# Reading the interface of a flavin reductase minibinder

The binder covers a mixed surface of helices, strands and loops on flavin reductase from Heyndrickxia. This surface offers nonpolar patches, charged side chains and backbone groups available for hydrogen bonding.

Target sequence: MDERTFRDAMGNFATGITVVLAEIDGQIHGMTVNAFMSVSLDPMLVMVSIDEKAMMYEKIIDANHFSICFLREDQQDYSMIFANQKQPNHPIQFDRFDGQPILKNPLAAITCSKYELKQAGDHMLVLGEVKNILINEGKPLLYYQGQYKKITE

Starting minibinder, 86 residues: GIEAELDQVMEAYRERNGVDEDDEDAQAYRERVDVLLYAIRAAKEDYEDDPYYAPYSGVGSLYAYREDGTPVPALDGLDRLIRLAQ

The two are predicted to dock like this:
């Protein structure tokens, strides 16, 4: 079984899209992640899987606090910018929530303290204990078979 | 594209480290930079040639940001990738 077959199969699992943000020494570091899951209610835990090759890897895993922003259907540009698919040709609009940077007007934002790190092959599983949640109206940006999608209802 | 973006980021990297183009240290520095550029281009080519994987894999953003949203080349991340490529 080759990597292409694995990636094709994973692409059939439709996901939302998140941007993970961490602030270190006055600079905001972020990356697009669709490998997100809810983990636990007691304590409230979430997880993201971070590629060891990511430019922001060290900053994200070393941060004691971070945020996870769920993208709205009209925020495809954020997904592309933080995945290095599009250049940031204008300043990013950040907001501040629970002392952490978030993207402005996300579908939801979750602030986390770092709970546990677990190395899993070529990725690091980053568990976050949820500290605060912001939820906005709107529909999610989706990803399916390598394409951005929207809900039509 | 990515090559123009890498050139800009690599120029900022050279300026931060104080490396003069005519210096012998500039040659050793440029060699380490070339290793990094090769690794980034290889990762970029993987997901650009296969749009199914765009947000799933790759090096990700080359920029950190100031609070006002201004992009700043993520030079510490470049240092790390150079170390990993060696």
């Amino acid at each position: 079984m080759d990597e292409r077959t694995f990636r094709d199969a994973m692409g059939n699992f439709a996901t939302g899209i998140t941007v993970v943000l961490a602030e270190i020494d006055g600079q905001i570091h972020g990356m697009t992640v669709n490998a997100f899951m809810s983990v636990s209610l007691d304590p409230m835990l979430v997880m993201v899987s971070i590629d060891e090759k990511a430019m922001m890897y060290e900053k994200i895993i070393d941060a004691n606090h971070f945020s996870i922003c769920f993208l709205r259907e009209d925020q495809q540009d954020y997904s592309m910018i933080f995945a290095n698919q599009k250049q940031p040709n204008h300043p990013i609009q950040f907001d501040r929530f629970d002392g952490q940077p978030i993207l402005k007007n996300p579908l939801a934002a979750i602030t986390c303290s770092k709970y546990e790190l677990k190395q899993a092959g070529d990725h690091m599983l980053v568990l976050g204990e949820v500290k605060n949640i912001l939820i906005n109206e709107g529909k999610p940006l989706l990803y399916y078979q390598g394409q951005y999608k929207k809900i039509t209802e | 594209g990515i090559e123009a973006e890498l050139d800009q980021v690599m120029e900022a990297y050279r300026e931060r480290n104080g490396v003069d183009e005519d210096d012998e240290d500039a040659q050793a520095y440029r060699e380490r930079v070339d290793v990094l550029l090769y690794a980034i281009r290889a990762a970029k080519e993987d997901y650009e040639d296969d749009p199914y994987y765009a947000p799933y894999s790759g090096v990700g953003s080359l920029y950190a940001y100031r609070e006002d949203g201004t992009p700043v080349p993520a030079l510490d991340g470049l240092d790390r990738l150079i170390r990993l490529a060696q």

All structures and outcomes here are computed predictions, with no binding measured. Each step makes one or more substitutions in the best design so far and is compared with that design.

## The binder's strands and central loop

Step 1. Would G69D disrupt binding to the target?

Result: Yes, predicted binding is weaker. Gly69, in the binder's second strand, makes a backbone hydrogen bond with target Ile92. With aspartate there, the binder cannot be placed reliably. The position may need glycine's small size or its freedom to adopt unusual backbone angles.

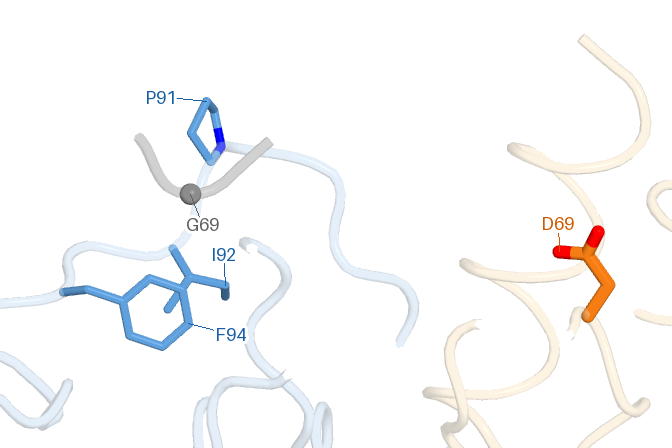
G69D laid onto the earlier pose near target Pro91, Ile92 and Phe94, with the old residue gray, the new one orange and the target blue. Throughout, dashed lines are the polar contacts of just the one model drawn; the text counts only contacts that most of the models share.

Step 2. Is the variant with G1S, A54N and V59L predicted to bind more strongly?

Result: No, it appears comparable. Binder loop positions 1 and 54 only graze the target before and after. Leu59 keeps valine's backbone hydrogen bond to target Met55 but loses the packing against it, which suggests that this packing is dispensable.

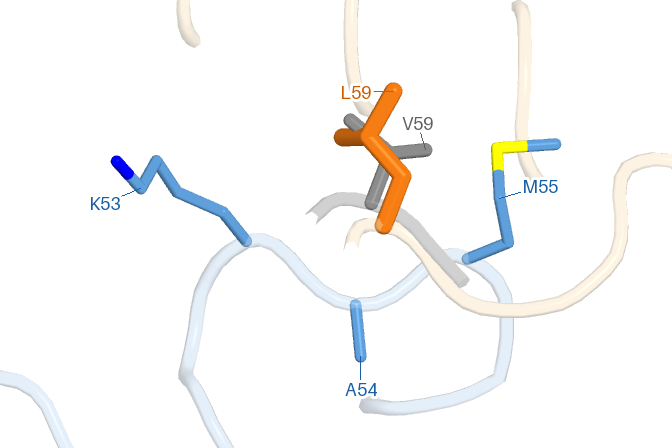
V59L beside target Lys53, Ala54 and Met55.

Step 3. Does binding go down after V72S?

Result: Yes, it is predicted to fall. Val72, in the binder's second strand, hardly reaches target Gln27, yet the serine variant has no dependable docked position. That faint contact does not explain the loss. Valine's branched side chain favors strands, so it may support the binder's own fold.

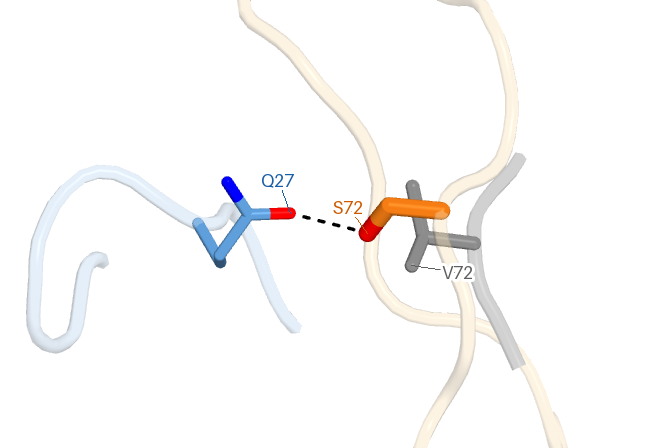
V72S near target Gln27.

Step 4. Does the binder attach better after K44M?

Result: No, modelled attachment is about as before. Lys44, in the second helix, donates a hydrogen bond to the backbone of target Asn84. Methionine cannot do this but rests against the same residue, apparently an even trade.

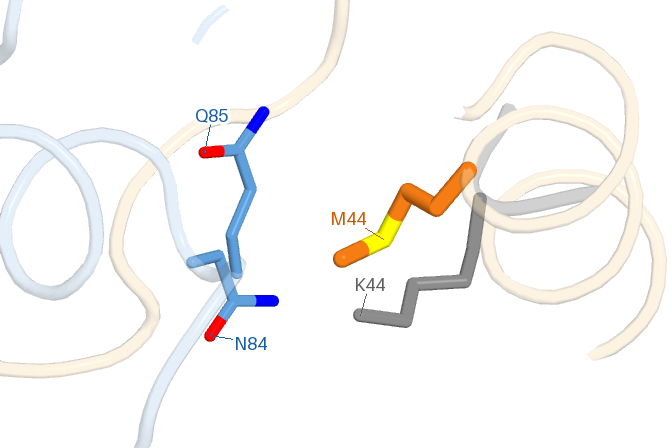
K44M beside target Asn84 and Gln85.

Step 5. Would A64V disrupt binding?

Result: No, predicted binding looks undisturbed. Ala64, in the first strand, lies against target Gln27 and His29. Valine keeps both contacts and also reaches target Met56, so there seems to be room for a larger side chain but little reward for it.

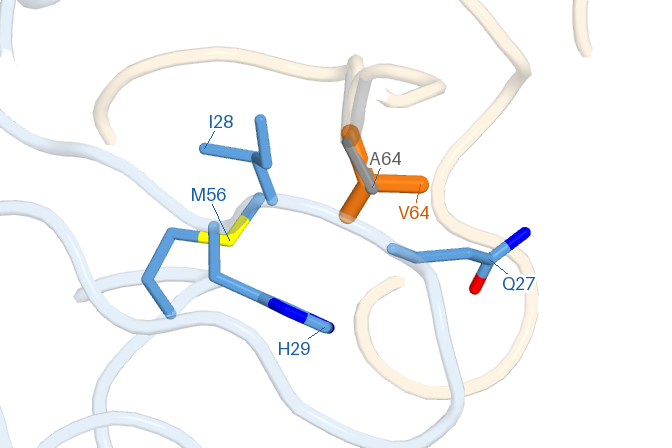
A64V among target Gln27, Ile28, His29 and Met56.

## The binder's helices

Step 6. Is the R41E variant predicted to bind more strongly?

Result: Yes, it appears to bind far more strongly, and R41E is carried forward. Neither arginine nor glutamate at this second-helix position holds a lasting contact with the target. Elsewhere, binder Glu5 loses its packing on target Gln87, and binder Arg83 loses its salt bridge to target Glu58. The contacts do not explain the gain; reversing the charge may benefit the binder's fold or overall electrostatics.

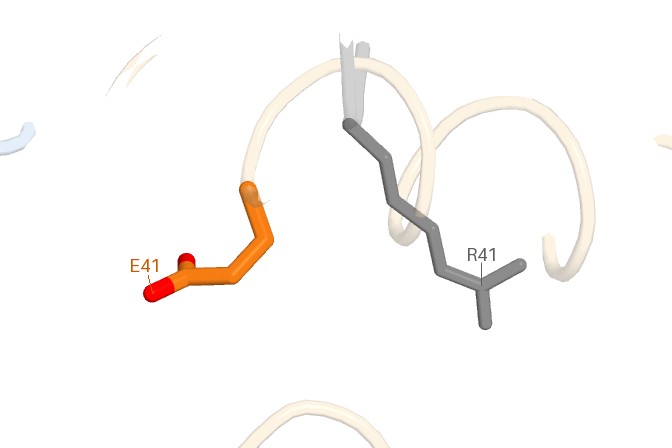
R41E, with no target residue close enough to draw.

Step 7. Does binding go down after E5Y?

Result: No, predicted binding goes up, and E5Y is kept. In the best design so far, Glu5 of the first helix hydrogen-bonds to target Gln87. Tyrosine gives that up and only brushes target Met55. Meanwhile, binder Tyr65 gains packing on target Pro88 and binder Val59 loses it on Met55, so the benefit may come indirectly from how the binder sits.

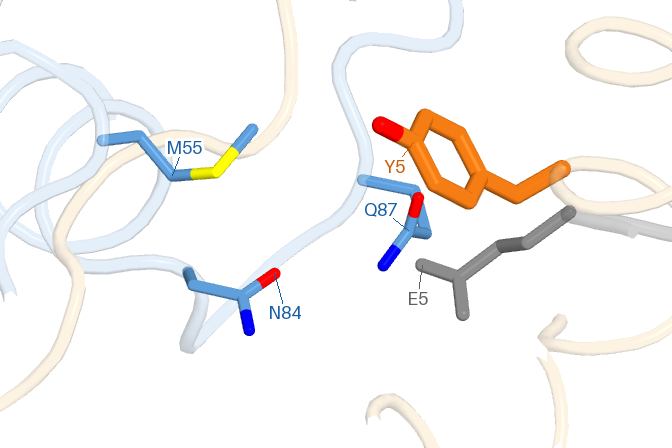
E5Y with target Met55, Asn84 and Gln87.

Step 8. Does the binder attach better after L62M, P71A and R80S?

Result: No, it is predicted to attach less well. Loop residue 62 still touches target Met55 and Asn84, and strand residue 71 still meets target Pro88. In the third helix, Arg80 hydrogen-bonds to the backbone of target Glu52 and lies along Tyr57 and Glu58, whereas serine only hydrogen-bonds to Glu58. Lost reach is a plausible cause, though the three substitutions are not separated.

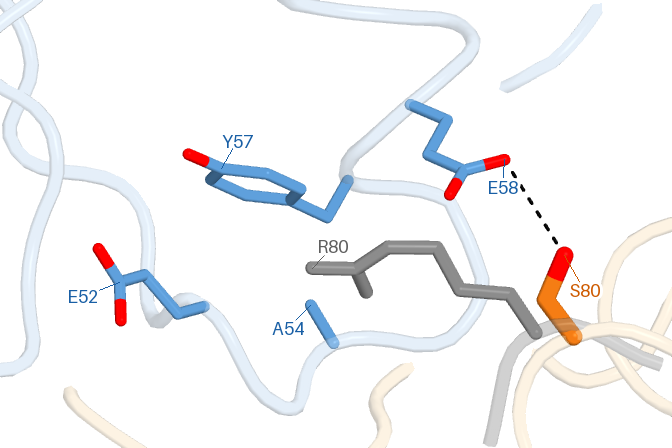
R80S near target Glu52, Tyr57 and Glu58.

Step 9. Would D76W disrupt binding?

Result: No, computed binding looks undisturbed. Asp76, in the third helix, forms a salt bridge with target Lys59. Tryptophan loses the charge pairing but spreads across target His29, Met55, Met56 and Lys59, while binder Ala64 loses contact with His29. The gains and losses may cancel.

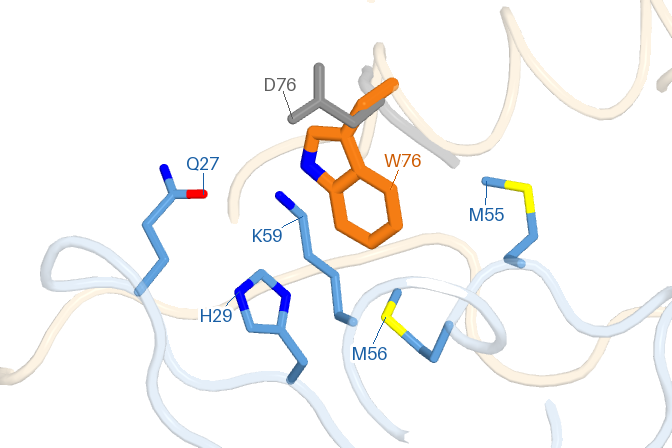
D76W among target His29, Met55, Met56 and Lys59.

## The loops and the third helix

Step 10. Is the Y56W variant predicted to bind more strongly?

Result: No, it appears comparable. Tyr56, in the binder's central loop, rests on target Asn34 and Ala35. Tryptophan keeps the packing on Asn34 and adds a hydrogen bond to it, but leaves Ala35. Either aromatic side chain seems adequate in this design.

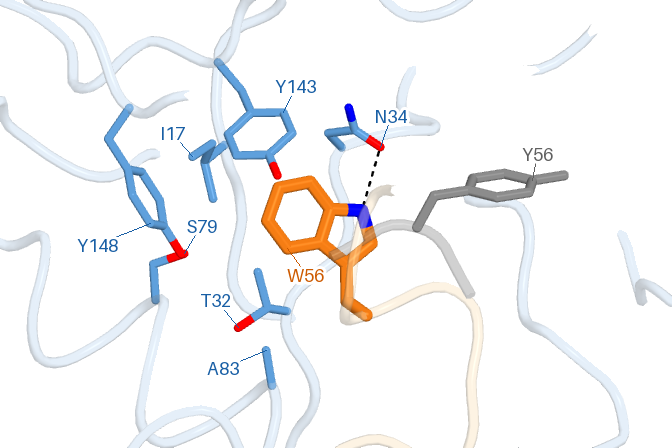
Y56W near target Thr32, Asn34 and Tyr143, with the old binder laid onto the new pose.

Step 11. Does binding go down after R80V?

Result: Yes, predicted binding drops. Valine still touches target Glu58, but loses arginine's hydrogen bond to Glu52 and its packing on Tyr57. A new salt bridge from binder Asp49 to target Arg4 does not make up the difference. With position 80 changed alone, the case grows for a long, positive hydrogen-bond donor beside this acidic patch.

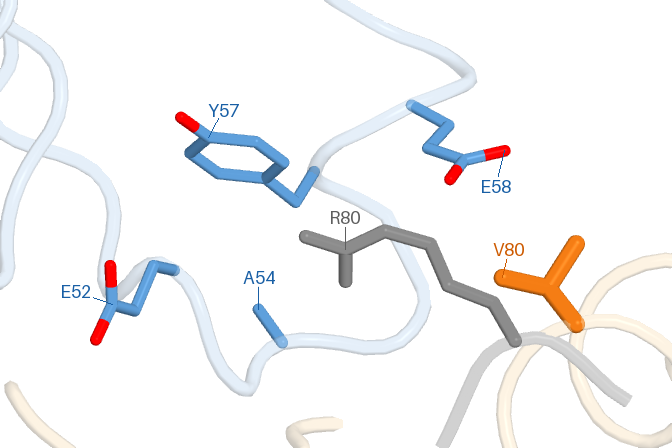
R80V near target Glu52, Tyr57 and Glu58.

Step 12. Does the binder attach better after D50N, A54N and E67P?

Result: No, it is expected to attach about as before. These loop substitutions remove the salt bridges from binder Asp50 to target Arg7 and from binder Glu67 to target Arg96, along with a backbone hydrogen bond from binder Ala54 to target Tyr143. Binder Ser57 gains a hydrogen bond to Arg7. The lost pairings may be worth little because water competes for the same groups.

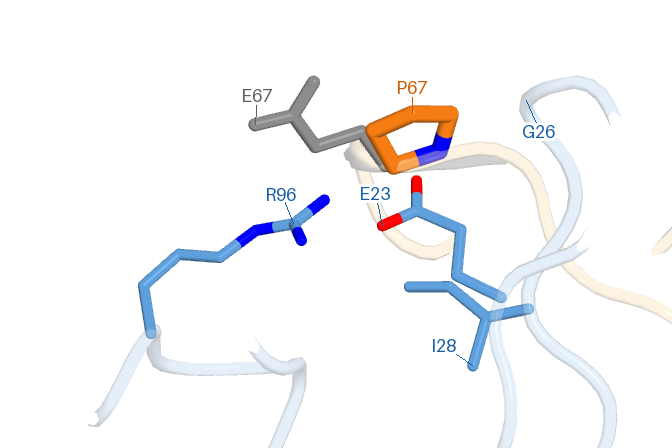
E67P near target Glu23, Gly26, Ile28 and Arg96.

Step 13. Would P55F, A74D and L78F together disrupt binding?

Result: No, they enhance predicted binding, and all three are carried forward. In the central loop, Pro55 leans only on target Tyr143, whereas phenylalanine fills a pocket lined by Ile17, Thr32, Asn34, Ala83, Tyr143 and Tyr148. Binder loop residue 74 goes from grazing target Met55 to packing against it and forming a salt bridge with Lys59. In the third helix, Phe78 retains leucine's contact with Met55. Both pocket filling and charge pairing make chemical sense, but no single substitution can take the credit.

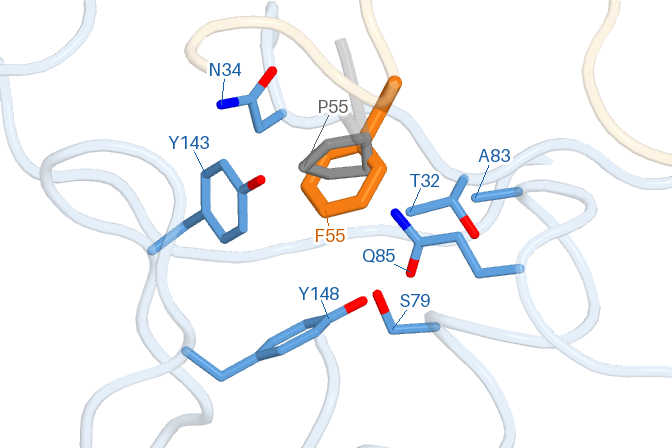
P55F among target Thr32, Asn34, Ala83, Tyr143 and Tyr148.

## Backbone contacts and their neighbors

Step 14. Is the variant with V59M, A64G and D76A predicted to bind more strongly?

Result: No, it appears comparable. Binder Met59 keeps the backbone hydrogen bond to target Met55 and adds packing on Lys53, while binder Gly64 gives up packing on target Gln27. Binder Asp76 scarcely reaches target Lys59 in this design, so alanine probably has little to lose.

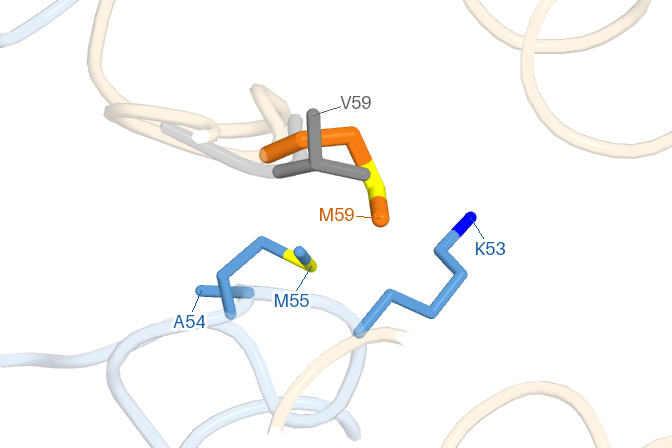
V59M beside target Lys53, Ala54 and Met55.

Step 15. Does binding go down after V59D?

Result: Yes, predicted binding falls sharply. Binder Val59 pairs its backbone with target Met55, and with aspartate no reliable bound arrangement emerges. Since variants carrying leucine or methionine hold level, the likely problem is a charge placed in close, partly nonpolar surroundings, where shedding water is costly.

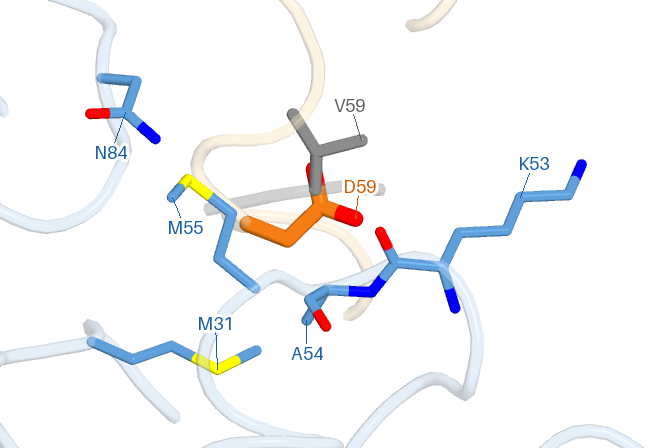
V59D with target Met31, Lys53, Met55 and Asn84.

Step 16. Does the binder attach better after F55W, Y56L and G69M?

Result: No, modelled attachment is far poorer. Binder Trp55 touches target Asn34 and Ala35 but misses most of the pocket that phenylalanine fills. Binder Leu56 loses tyrosine's contacts with target Ala35, Ser49 and His123, including hydrogen bonds to the latter two. Binder Met69 meets target Phe94 but lacks glycine's backbone bond to Ile92. Any of these losses could contribute.

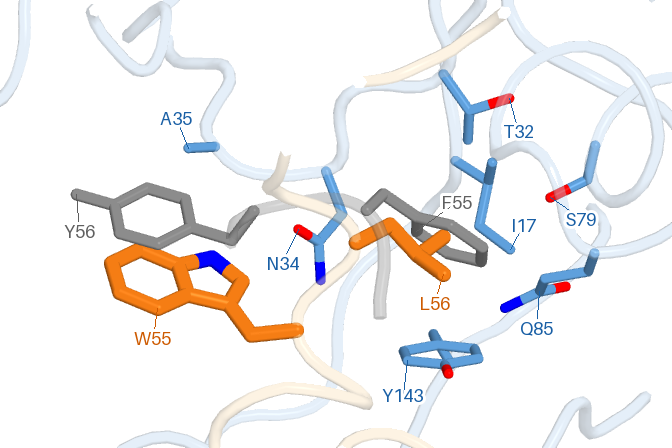
F55W and Y56L near target Ile17, Asn34, Ala35 and Tyr143, with the old binder laid onto the new pose.

Step 17. Would P51Q, V59Y and L81W disrupt binding?

Result: Yes, predicted binding is severely disrupted. Binder loop residue 51 trades packing on target Gly146 for a backbone hydrogen bond to it and contact with Gln145. Binder Tyr59 keeps the backbone bond to target Met55 and reaches Lys53. In the third helix, Trp81 stays on Met55 but replaces packing on Lys53 with a hydrogen bond to its backbone. These contacts do not explain the drop, though two bulky rings at one patch may cause crowding.

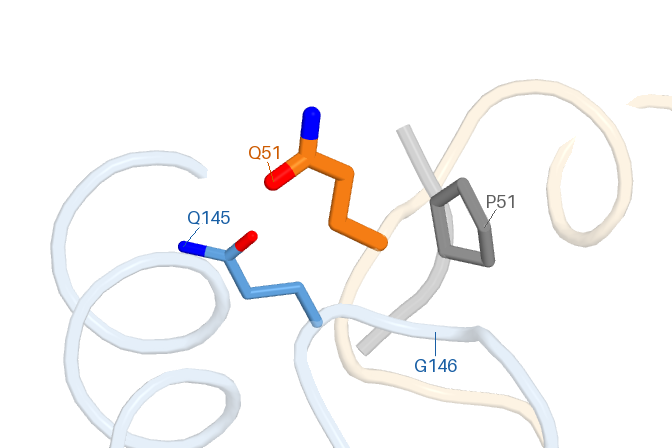
P51Q beside target Gln145 and Gly146.

Step 18. Is the V72T variant predicted to bind more strongly?

Result: No, it appears comparable. Threonine turns valine's faint contact with target Gln27 into a hydrogen bond, without a clear benefit. It carries a hydroxyl like serine but branches like valine, which suggests that shape matters at this strand position, although serine was tried in an earlier design.

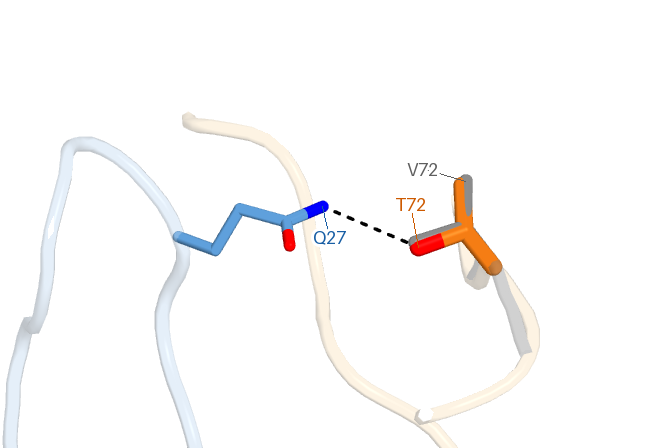
V72T near target Gln27.

## The interface as a whole

The best design overall carries E5Y, R41E, P55F, A74D and L78F. It is predicted to bind far better than the start, with a confidently modelled interface.

Final sequence: GIEAYLDQVMEAYRERNGVDEDDEDAQAYRERVDVLLYAIEAAKEDYEDDPYYAFYSGVGSLYAYREDGTPVPDLDGFDRLIRLAQ

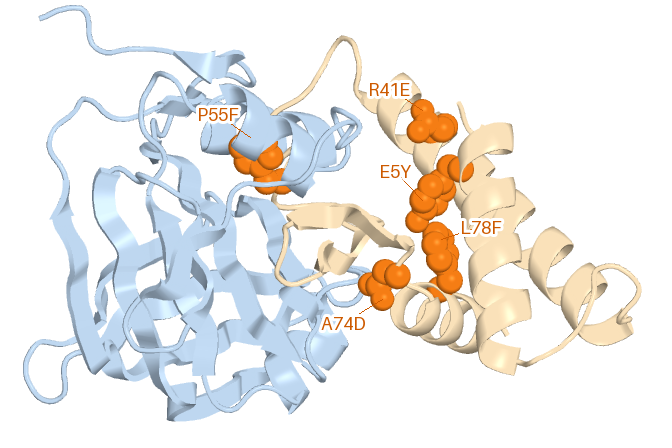
The final complex, with the target pale blue, the binder pale orange and the side chains that differ from the start as orange spheres.

The predictions favor aromatic residues in the binder's central loop: Phe55 in the pocket by target Tyr143 and Tyr148, and Tyr56 against target Ser49 and His123. Nonpolar binder residues Leu62, Phe78 and Leu81 gather around target Met55, with binder Asp74 pairing with target Lys59 nearby. The long, positive Arg80 suits the patch at target Glu52 and Glu58. Backbone hydrogen bonds join binder Val59, Tyr65 and Gly69 to target Met55, Ile28 and Ile92, respectively.

Away from the main contacts, the predictions favor glutamate at binder position 41, tyrosine at 5, and valine or threonine at 72. They disfavor aspartate at 59 or 69, serine at 72 and a short side chain at 80, as well as the combinations F55W/Y56L/G69M and P51Q/V59Y/L81W. Extra contact alone, as at binder positions 64 and 76, brings no predicted gain.